Tuning an antibody against a Pectinatus peptidase

The target is a C40 family peptidase from Pectinatus: MQYDDLIGIPFKDGGRDKTGLDCWGLAKEIYYRKGIDLPEFNISAMATNRITDALTKNKPLWKKLNKPEEYALVVIKLVCGGWADHVGVCIDNNKFIHAYRRTGVVIDRLPKWQSHIAGFYVPGWLR

The starting antibody Fv, numbered sequentially along each chain, is: VH: QVQLKESGPGLVAPSQSLSITCTVSGFSDTDYTDNWIRQPPGKGLEWLGMIHDQGYAAYNSALKSRLSITKDNSKSQVFLKMNSLQTDDTARYYCARVNDEDPPLYALAYWGQGTLVTVSA VL: DIQMTQTTSSLSASLGDRVTISCRASHDIEHDVNWYQQKPDGTLKLLIYYASELHSGVPSRFSGSGSGTDYSLTISNLEQEDVATYFCQQTYIVPETFGGGTKLEIK

This is the structural model for those sequences.
Amino acid sequence: MQYDDLIGIPFKDGGRDKTGLDCWGLAKEIYYRKGIDLPEFNISAMATNRITDALTKNKPLWKKLNKPEEYALVVIKLVCGGWADHVGVCIDNNKFIHAYRRTGVVIDRLPKWQSHIAGFYVPGWLR
Amino acid sequence: QVQLKESGPGLVAPSQSLSITCTVSGFSDTDYTDNWIRQPPGKGLEWLGMIHDQGYAAYNSALKSRLSITKDNSKSQVFLKMNSLQTDDTARYYCARVNDEDPPLYALAYWGQGTLVTVSA
Amino acid sequence: DIQMTQTTSSLSASLGDRVTISCRASHDIEHDVNWYQQKPDGTLKLLIYYASELHSGVPSRFSGSGSGTDYSLTISNLEQEDVATYFCQQTYIVPETFGGGTKLEIK
Repeated sequence: MQYDDLIGIPFKDGGRDKTGLDCWGLAKEIYYRKGIDLPEFNISAMATNRITDALTKNKPLWKKLNKPEEYALVVIKLVCGGWADHVGVCIDNNKFIHAYRRTGVVIDRLPKWQSHIAGFYVPGWLR
Repeated sequence: QVQLKESGPGLVAPSQSLSITCTVSGFSDTDYTDNWIRQPPGKGLEWLGMIHDQGYAAYNSALKSRLSITKDNSKSQVFLKMNSLQTDDTARYYCARVNDEDPPLYALAYWGQGTLVTVSA
Repeated sequence: DIQMTQTTSSLSASLGDRVTISCRASHDIEHDVNWYQQKPDGTLKLLIYYASELHSGVPSRFSGSGSGTDYSLTISNLEQEDVATYFCQQTYIVPETFGGGTKLEIK
């Protein structure tokens, strides 16, 4: 799936359209294109454990993976040793797309972020 | 021996376009984020935009309609184009490269010397 | 957009002094502040990144501190080569923005 039309959309906290997206808004858009409606979360207010708790403790449940794959969420701790407070969507086993406040929507490389990755998650209810 | 060097036209007439090339040497890797910054005479620094290591550009919103930033990794060059120049676009133009951090913190660790561009009739 | 304000546009100090240059952001920028030195010939270099991290090769007499909206650069044991203009920069959100600069002179 090409995401060329999403690249360069500016970051906007709570953003859900092409005038601005936050990290969850981008994930919702990608999954919407795939036919999956993701729940609404306010990512800017979530603590690290709340993101992983939202994915693993509330329905619908996500399954944690040991490695990236297309469409998997990558959960990121923006502060090393801190909370997982950011999310992107893997496009393959080396790259992910995310709405990041310092760049807007870009494709980035997973190895460049490896020390800050908290995990990879896929929809558990579709398996 | 890391070096960034800007090459530009020096003098440009109003309403014309500016093209500046930043040539980078001394790096072993090819995927870096590079930035353009300008400084009008006697004034502070203004961020113009950047080109992400994967080739995606972001721009200062006040200037976005006039700017284009591109790069050619095979030549280690980053390009700035600015249209519809006015006399207040007179400035020293710098290219700068982001430090290779994990994750990127977007600090400008490497700077060119800058090139003066004068916009005058 | 986030505005960065350096209220002191110039200051004078003596060799060996300790000086502090302040920078205020219009919004909380979560330590995403960098400090740059611009020599009189226009050359720029990074001193401090992420509010307090010393860049490689920068003398330890430079230090950074702060949080939230208030940040500062401190130069201990001022030397003649420290004559320069100092800029703060936020990289919290695009567009990146710089403070107006603080010119340091030795009296």

Every structure and binding effect described here is computed, and none has been measured.

Should we expect heavy-chain H52→W/L105→Y to boost binding? No, a steep decline is predicted against the starting design, our first incumbent. H52, in CDR-H2, rests against target V106 and D108, while L105, in CDR-H3, makes a backbone hydrogen bond to target R102. The mutant cannot be placed reliably on the target. Larger rings may crowd these sites, but neither mutation can be blamed individually.

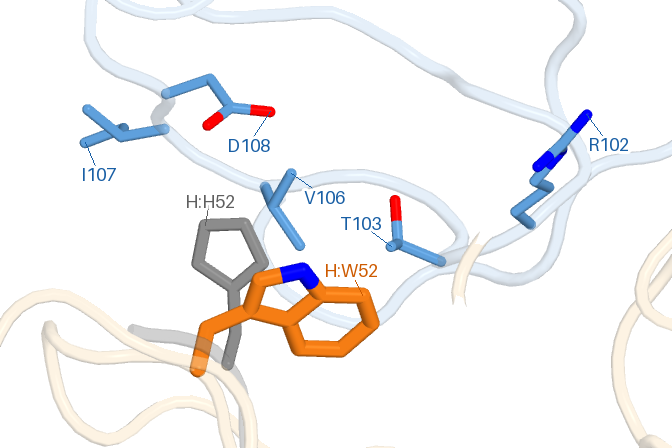
Heavy-chain H52→W is laid onto the earlier pose near target V106 and D108, with the old side chain gray, the new one orange and target residues blue. Here and below, any dashes link polar atoms that lie close in one sampled model; the text follows the consensus of the predictions, so the two can differ.

Is heavy-chain H52→Y/light-chain D32→I a downgrade from the incumbent? Yes, a severe one, by prediction. Position 52 again gets a larger ring, and isoleucine removes the charge that lets D32, in CDR-L1, form salt bridges with target R101 and R102. No dependable pose emerges to show which matters.

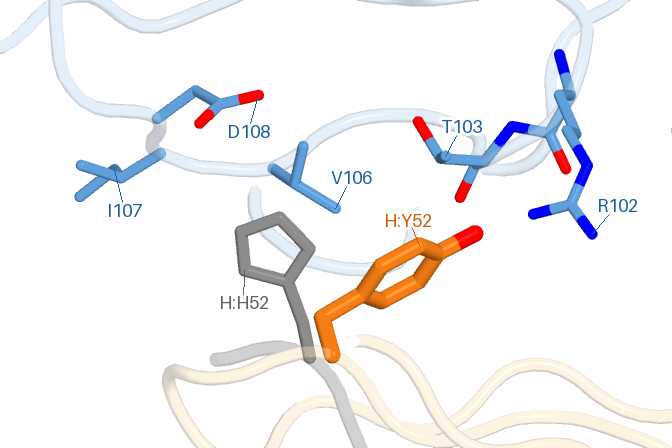
Heavy-chain H52→Y is shown with target V106, I107 and D108.

Is heavy-chain H52→N/Y106→L likely to harm binding? Yes, it is likely very harmful. Both mutations trade rings for smaller side chains, one beside target V106 and D108, the other where CDR-H3 lies against target R102 and T103. Lost packing could be responsible, though the mutant's position is too uncertain to tell.

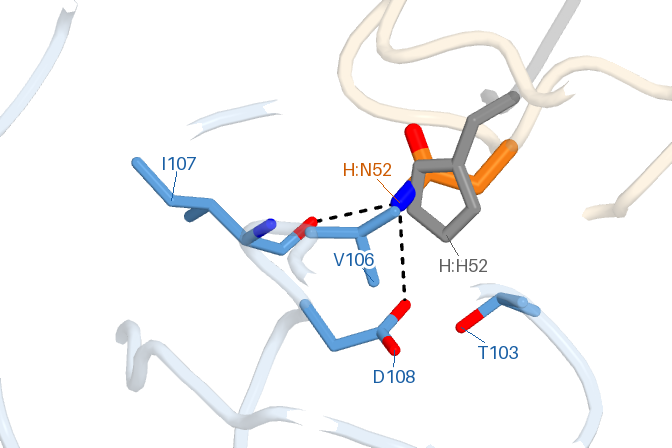
Heavy-chain H52→N is shown with target T103, V106, I107 and D108.

Does heavy-chain H52→Y/D102→E make the antibody stick better? No, modelled binding is much worse, with no trustworthy pose. In the incumbent, D102 of CDR-H3 touches target W113 and hydrogen-bonds to target S115 and, through backbone, H116. Glutamate keeps the charge but reaches farther, and its effect cannot be separated from the tyrosine's.

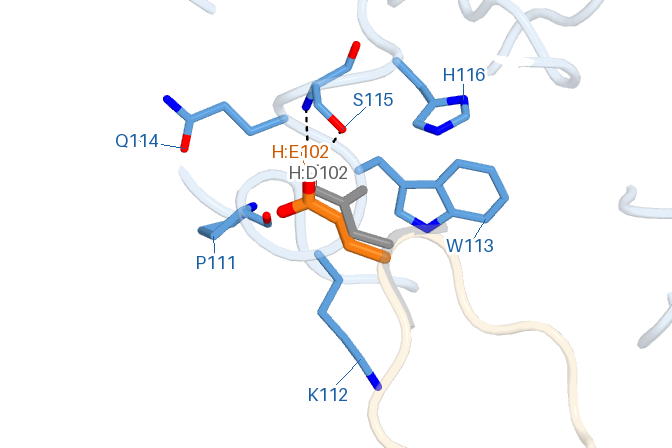
Heavy-chain D102→E is shown with target W113, S115 and H116.

How would you rate heavy-chain Y56→F/E101→D for binding? Neutral, most likely, so the incumbent stays. Without its hydroxyl, the CDR-H2 ring keeps target I7 but leaves V106 and I107. Either acid at position 101 only grazes target K112, and heavy-chain D31 gains contact with target R109. The tyrosine's wider packing seems dispensable.

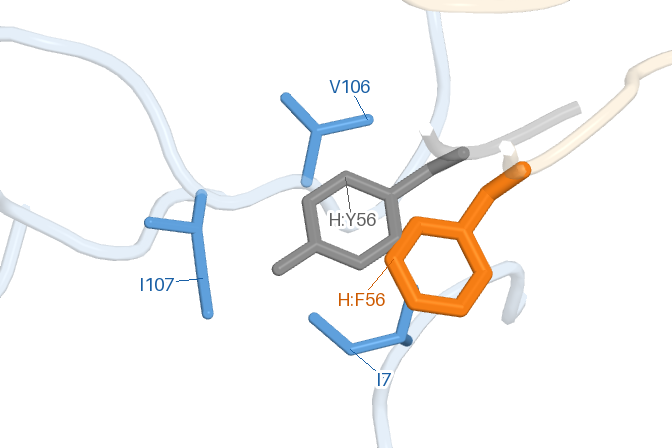
Heavy-chain Y56→F is shown with target I7, V106 and I107.

Does heavy-chain D102→E/light-chain V94→S cost us any binding? Yes, the predicted loss is large. V94, in CDR-L3, pairs backbone to backbone with target R101 and leans on target R102, and serine offers less nonpolar surface. No reliable pose is found. Both mutants carrying the longer acid have fared badly, which casts suspicion on it without isolating it.

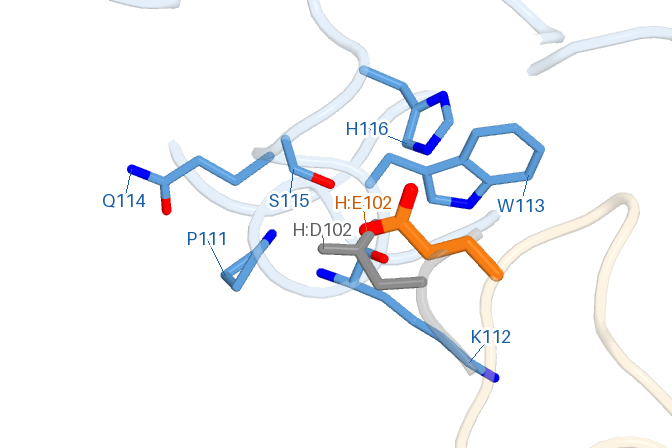
Heavy-chain D102→E is laid onto the earlier pose near target W113, S115 and H116.

Should we expect light-chain D32→Y to boost binding? Yes, a boost is likely, and this mutant becomes the incumbent. The salt bridges to target R101 and R102 vanish, and the tyrosine merely brushes target L78. Elsewhere, hydrogen bonds form from heavy-chain H52 to target D108 and from light-chain Y92 to target R101, and heavy-chain Y106 meets target Y100. Heavy-chain D102 loses its bonds to target S115 and H116. The benefit may come from this resettling, since the ring itself touches so little.

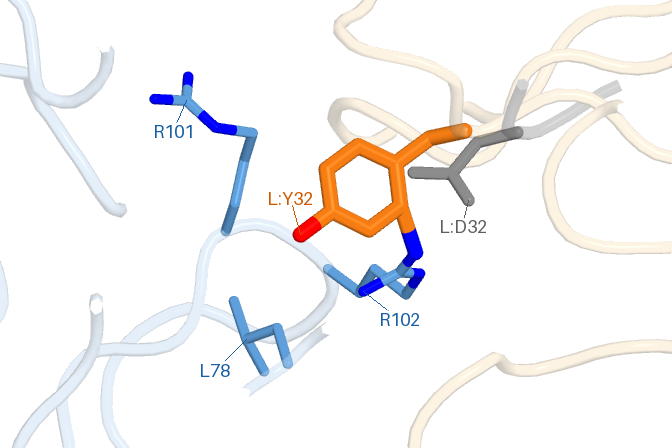
Light-chain D32→Y is shown with target L78, R101 and R102.

Would heavy-chain L105→Y be a downgrade? Yes, a downgrade is predicted, and the leucine stays. It only skims target L78, Y100 and R102, whereas tyrosine hydrogen-bonds to the backbone of target L78. Some packing is gained elsewhere, but heavy-chain D31 loses a salt bridge to target R109. A new hydrogen bond evidently need not repay changes across the interface.

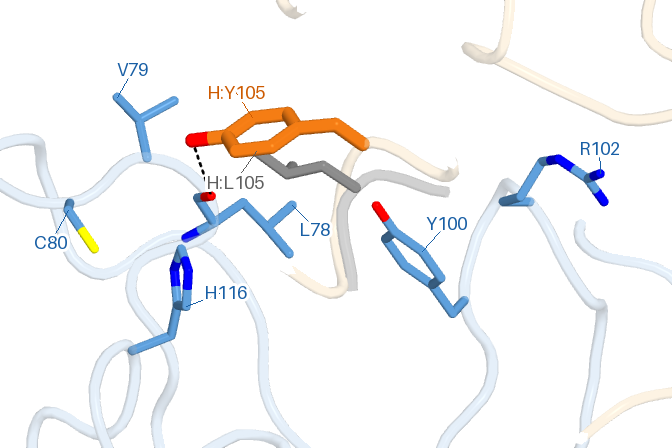
Heavy-chain L105→Y is shown with target L78, Y100 and R102.

Is heavy-chain Y56→S/light-chain T91→D likely to harm binding? No, it is likely beneficial, and both mutations enter the incumbent. Serine gives up most of the ring's contact with target I7, V106 and I107, while heavy-chain Q54 settles against I107. In CDR-L3, aspartate retains threonine's backbone hydrogen bond to target R102 but not its packing. A negative charge near that arginine plausibly helps, although the credit belongs to the pair.

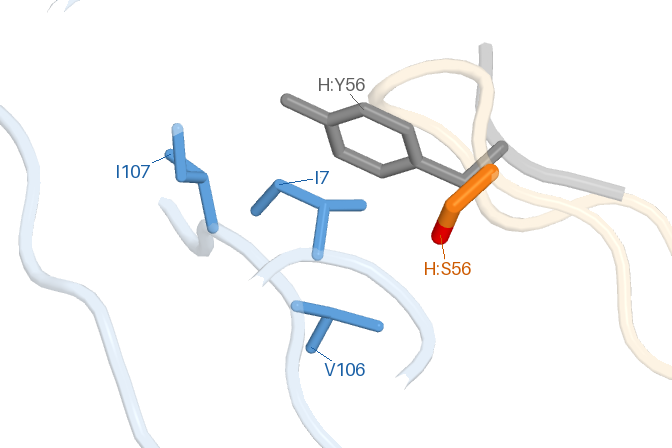
Heavy-chain Y56→S is shown with target I7, V106 and I107.

Does heavy-chain T33→F/light-chain H55→Q tighten the antibody's grip? No, binding is predicted to be far worse. Neither T33 in CDR-H1 nor H55 in CDR-L2 has a lasting contact with the target, and the mutant yields no credible pose. The contacts do not explain this result.

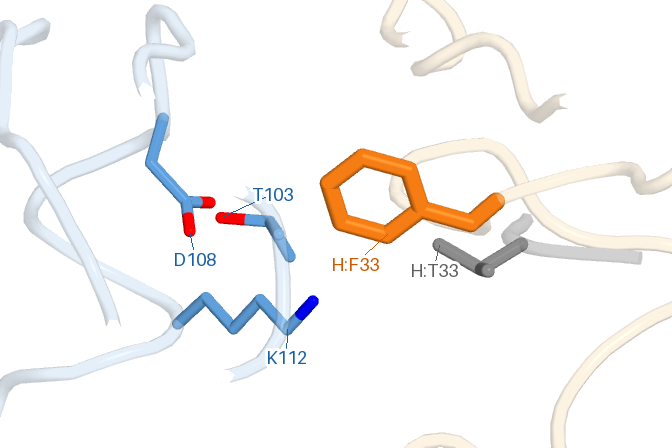
Heavy-chain T33→F is shown with target T103, D108 and K112.

How does heavy-chain D53→G/L105→S rate? Harmful, most likely, so it is dropped. D53, in CDR-H2, sits near the like charge of target D108 but forms a salt bridge with target K112. Glycine removes both interactions, and serine loses the leucine's faint touch on target Y100. Contacts gained elsewhere apparently fail to compensate. Both replacements of L105 have now accompanied declines, perhaps because leucine helps shape its loop.

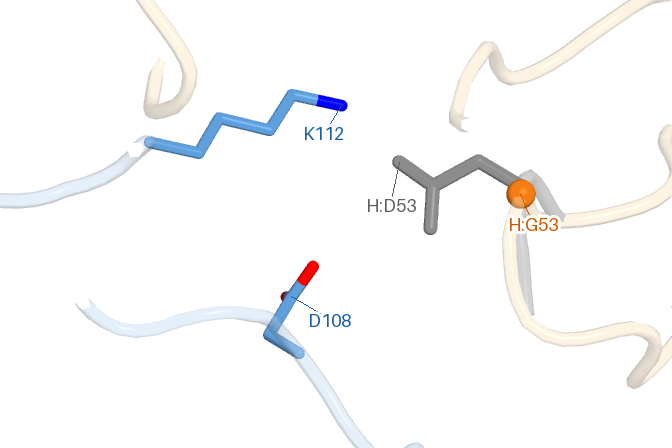
Heavy-chain D53→G is shown with target D108 and K112.

Does heavy-chain T33→F/H52→N/Y106→L cost anything in binding? No, the prediction is a gain, and the incumbent takes all three. Phenylalanine lies against target T103 and V106, where threonine made no stable contact. Asparagine trades histidine's contacts with target V106 and D108 for a hydrogen bond to the backbone of target I107, which heavy-chain S56 now also bonds to. Leucine keeps target R102 but releases T103, and heavy-chain D53 loses its bridge to target K112.

Each of these mutations appeared earlier in a much poorer mutant. The smaller residues may make room for phenylalanine, which takes over their packing, though the surrounding sequence has also changed.

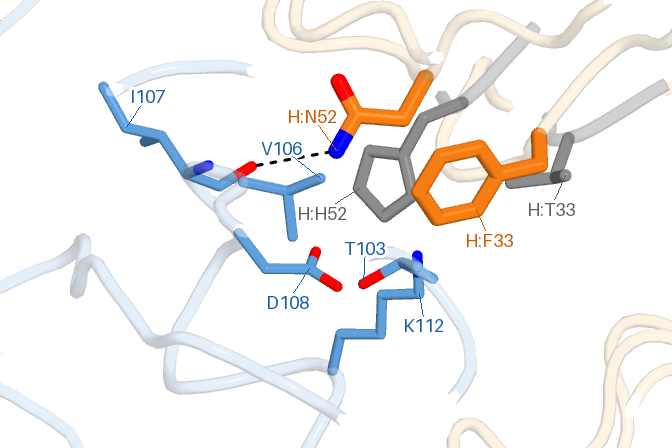
Heavy-chain H52→N and T33→F are shown with target T103, V106, I107 and D108.

Should we expect a boost from heavy-chain P104→T/light-chain E96→W? Yes, one is predicted, and the pair joins the incumbent. In CDR-H3, threonine keeps proline's backbone hydrogen bond to target R102 and its contact with W113, but lets go of target L78, Y100 and H116. In CDR-L3, tryptophan hydrogen-bonds to the backbone of target R102, where glutamate had no persistent contact. Heavy-chain Y32 gains target D108 and K112 as heavy-chain D31 leaves target R109. The indole's hydrogen-bond donor may help, but neither mutation is tested alone.

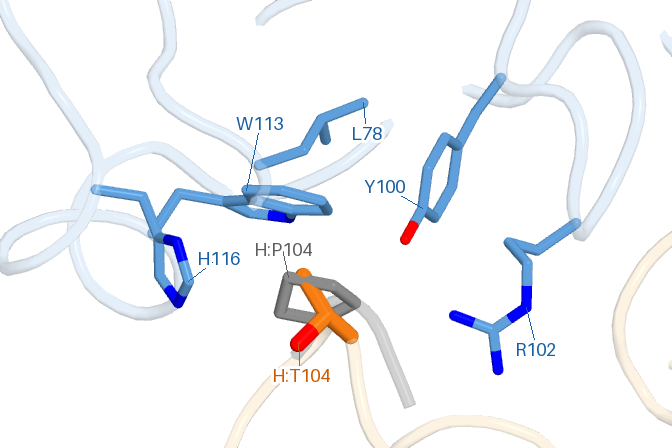
Heavy-chain P104→T is shown with target L78, Y100, R102, W113 and H116.

Should light-chain V94→T count as a downgrade? No, it is computed to be essentially a lateral move, and valine stays. These similarly shaped side chains both rest on target T103, so the hydroxyl seems to add little. Heavy-chain D102 loses its packing against target H116.

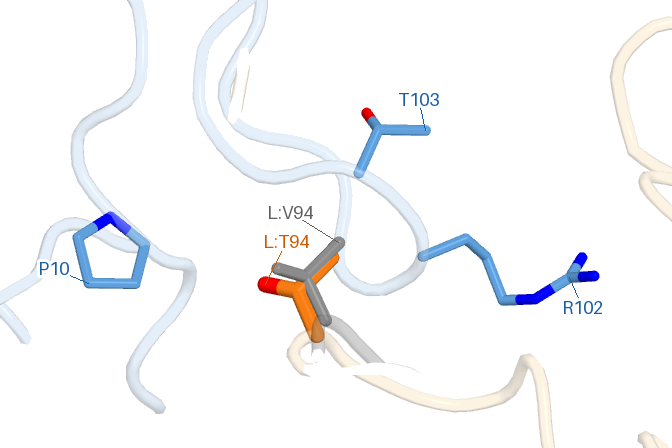
Light-chain V94→T is shown with target P10, R102 and T103.

The best design overall carries heavy-chain T33→F/H52→N/Y56→S/P104→T/Y106→L and light-chain D32→Y/T91→D/E96→W. It has a confidently modelled interface and is predicted to bind far better than the start.

Its sequence is: VH: QVQLKESGPGLVAPSQSLSITCTVSGFSDTDYFDNWIRQPPGKGLEWLGMINDQGSAAYNSALKSRLSITKDNSKSQVFLKMNSLQTDDTARYYCARVNDEDPTLLALAYWGQGTLVTVSA VL: DIQMTQTTSSLSASLGDRVTISCRASHDIEHYVNWYQQKPDGTLKLLIYYASELHSGVPSRFSGSGSGTDYSLTISNLEQEDVATYFCQQDYIVPWTFGGGTKLEIK

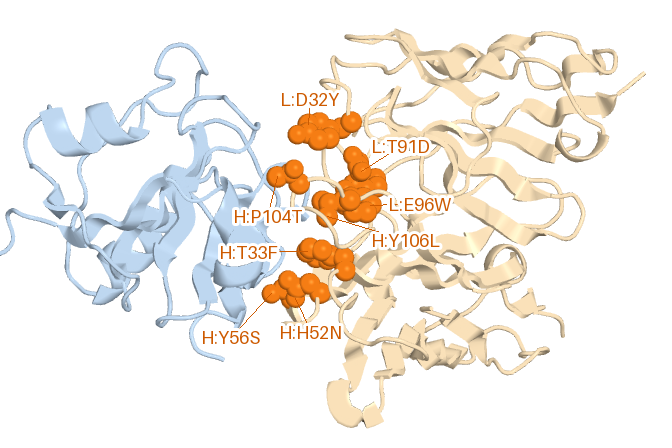
The final complex is shown with the target pale blue, the antibody pale orange and side chains that differ from the start as orange spheres.

What does this target want? Around its R101–T103 loop, the predictions favor mixed chemistry. Light-chain D91 supplies an acid for R102, W96 a donor for its backbone and Y32 a ring to lie against it, alongside heavy-chain L106. Light-chain Y92 and I93 cover R101, and valine or threonine at light-chain 94 suits T103.

Along the target's V106–R109 strand, they favor an aromatic at heavy-chain 33 combined with small polar residues at 52 and 56 that bond to the I107 backbone. Heavy-chain D53 offers an acid to target R109, Q54 an amide to K95 and Y32 a hydrogen-bonding ring to D108. Heavy-chain D102, P103 and T104 cover the target's helical K112, W113 and H116.

The predictions discourage replacing heavy-chain L105 with tyrosine. Less certainly, because they come only in pairs, they disfavor large rings at heavy-chain 52, glutamate at 102, glycine at 53 and serine at 105. They also warn against adopting heavy-chain F33 without N52 and L106, which succeed here only as a group.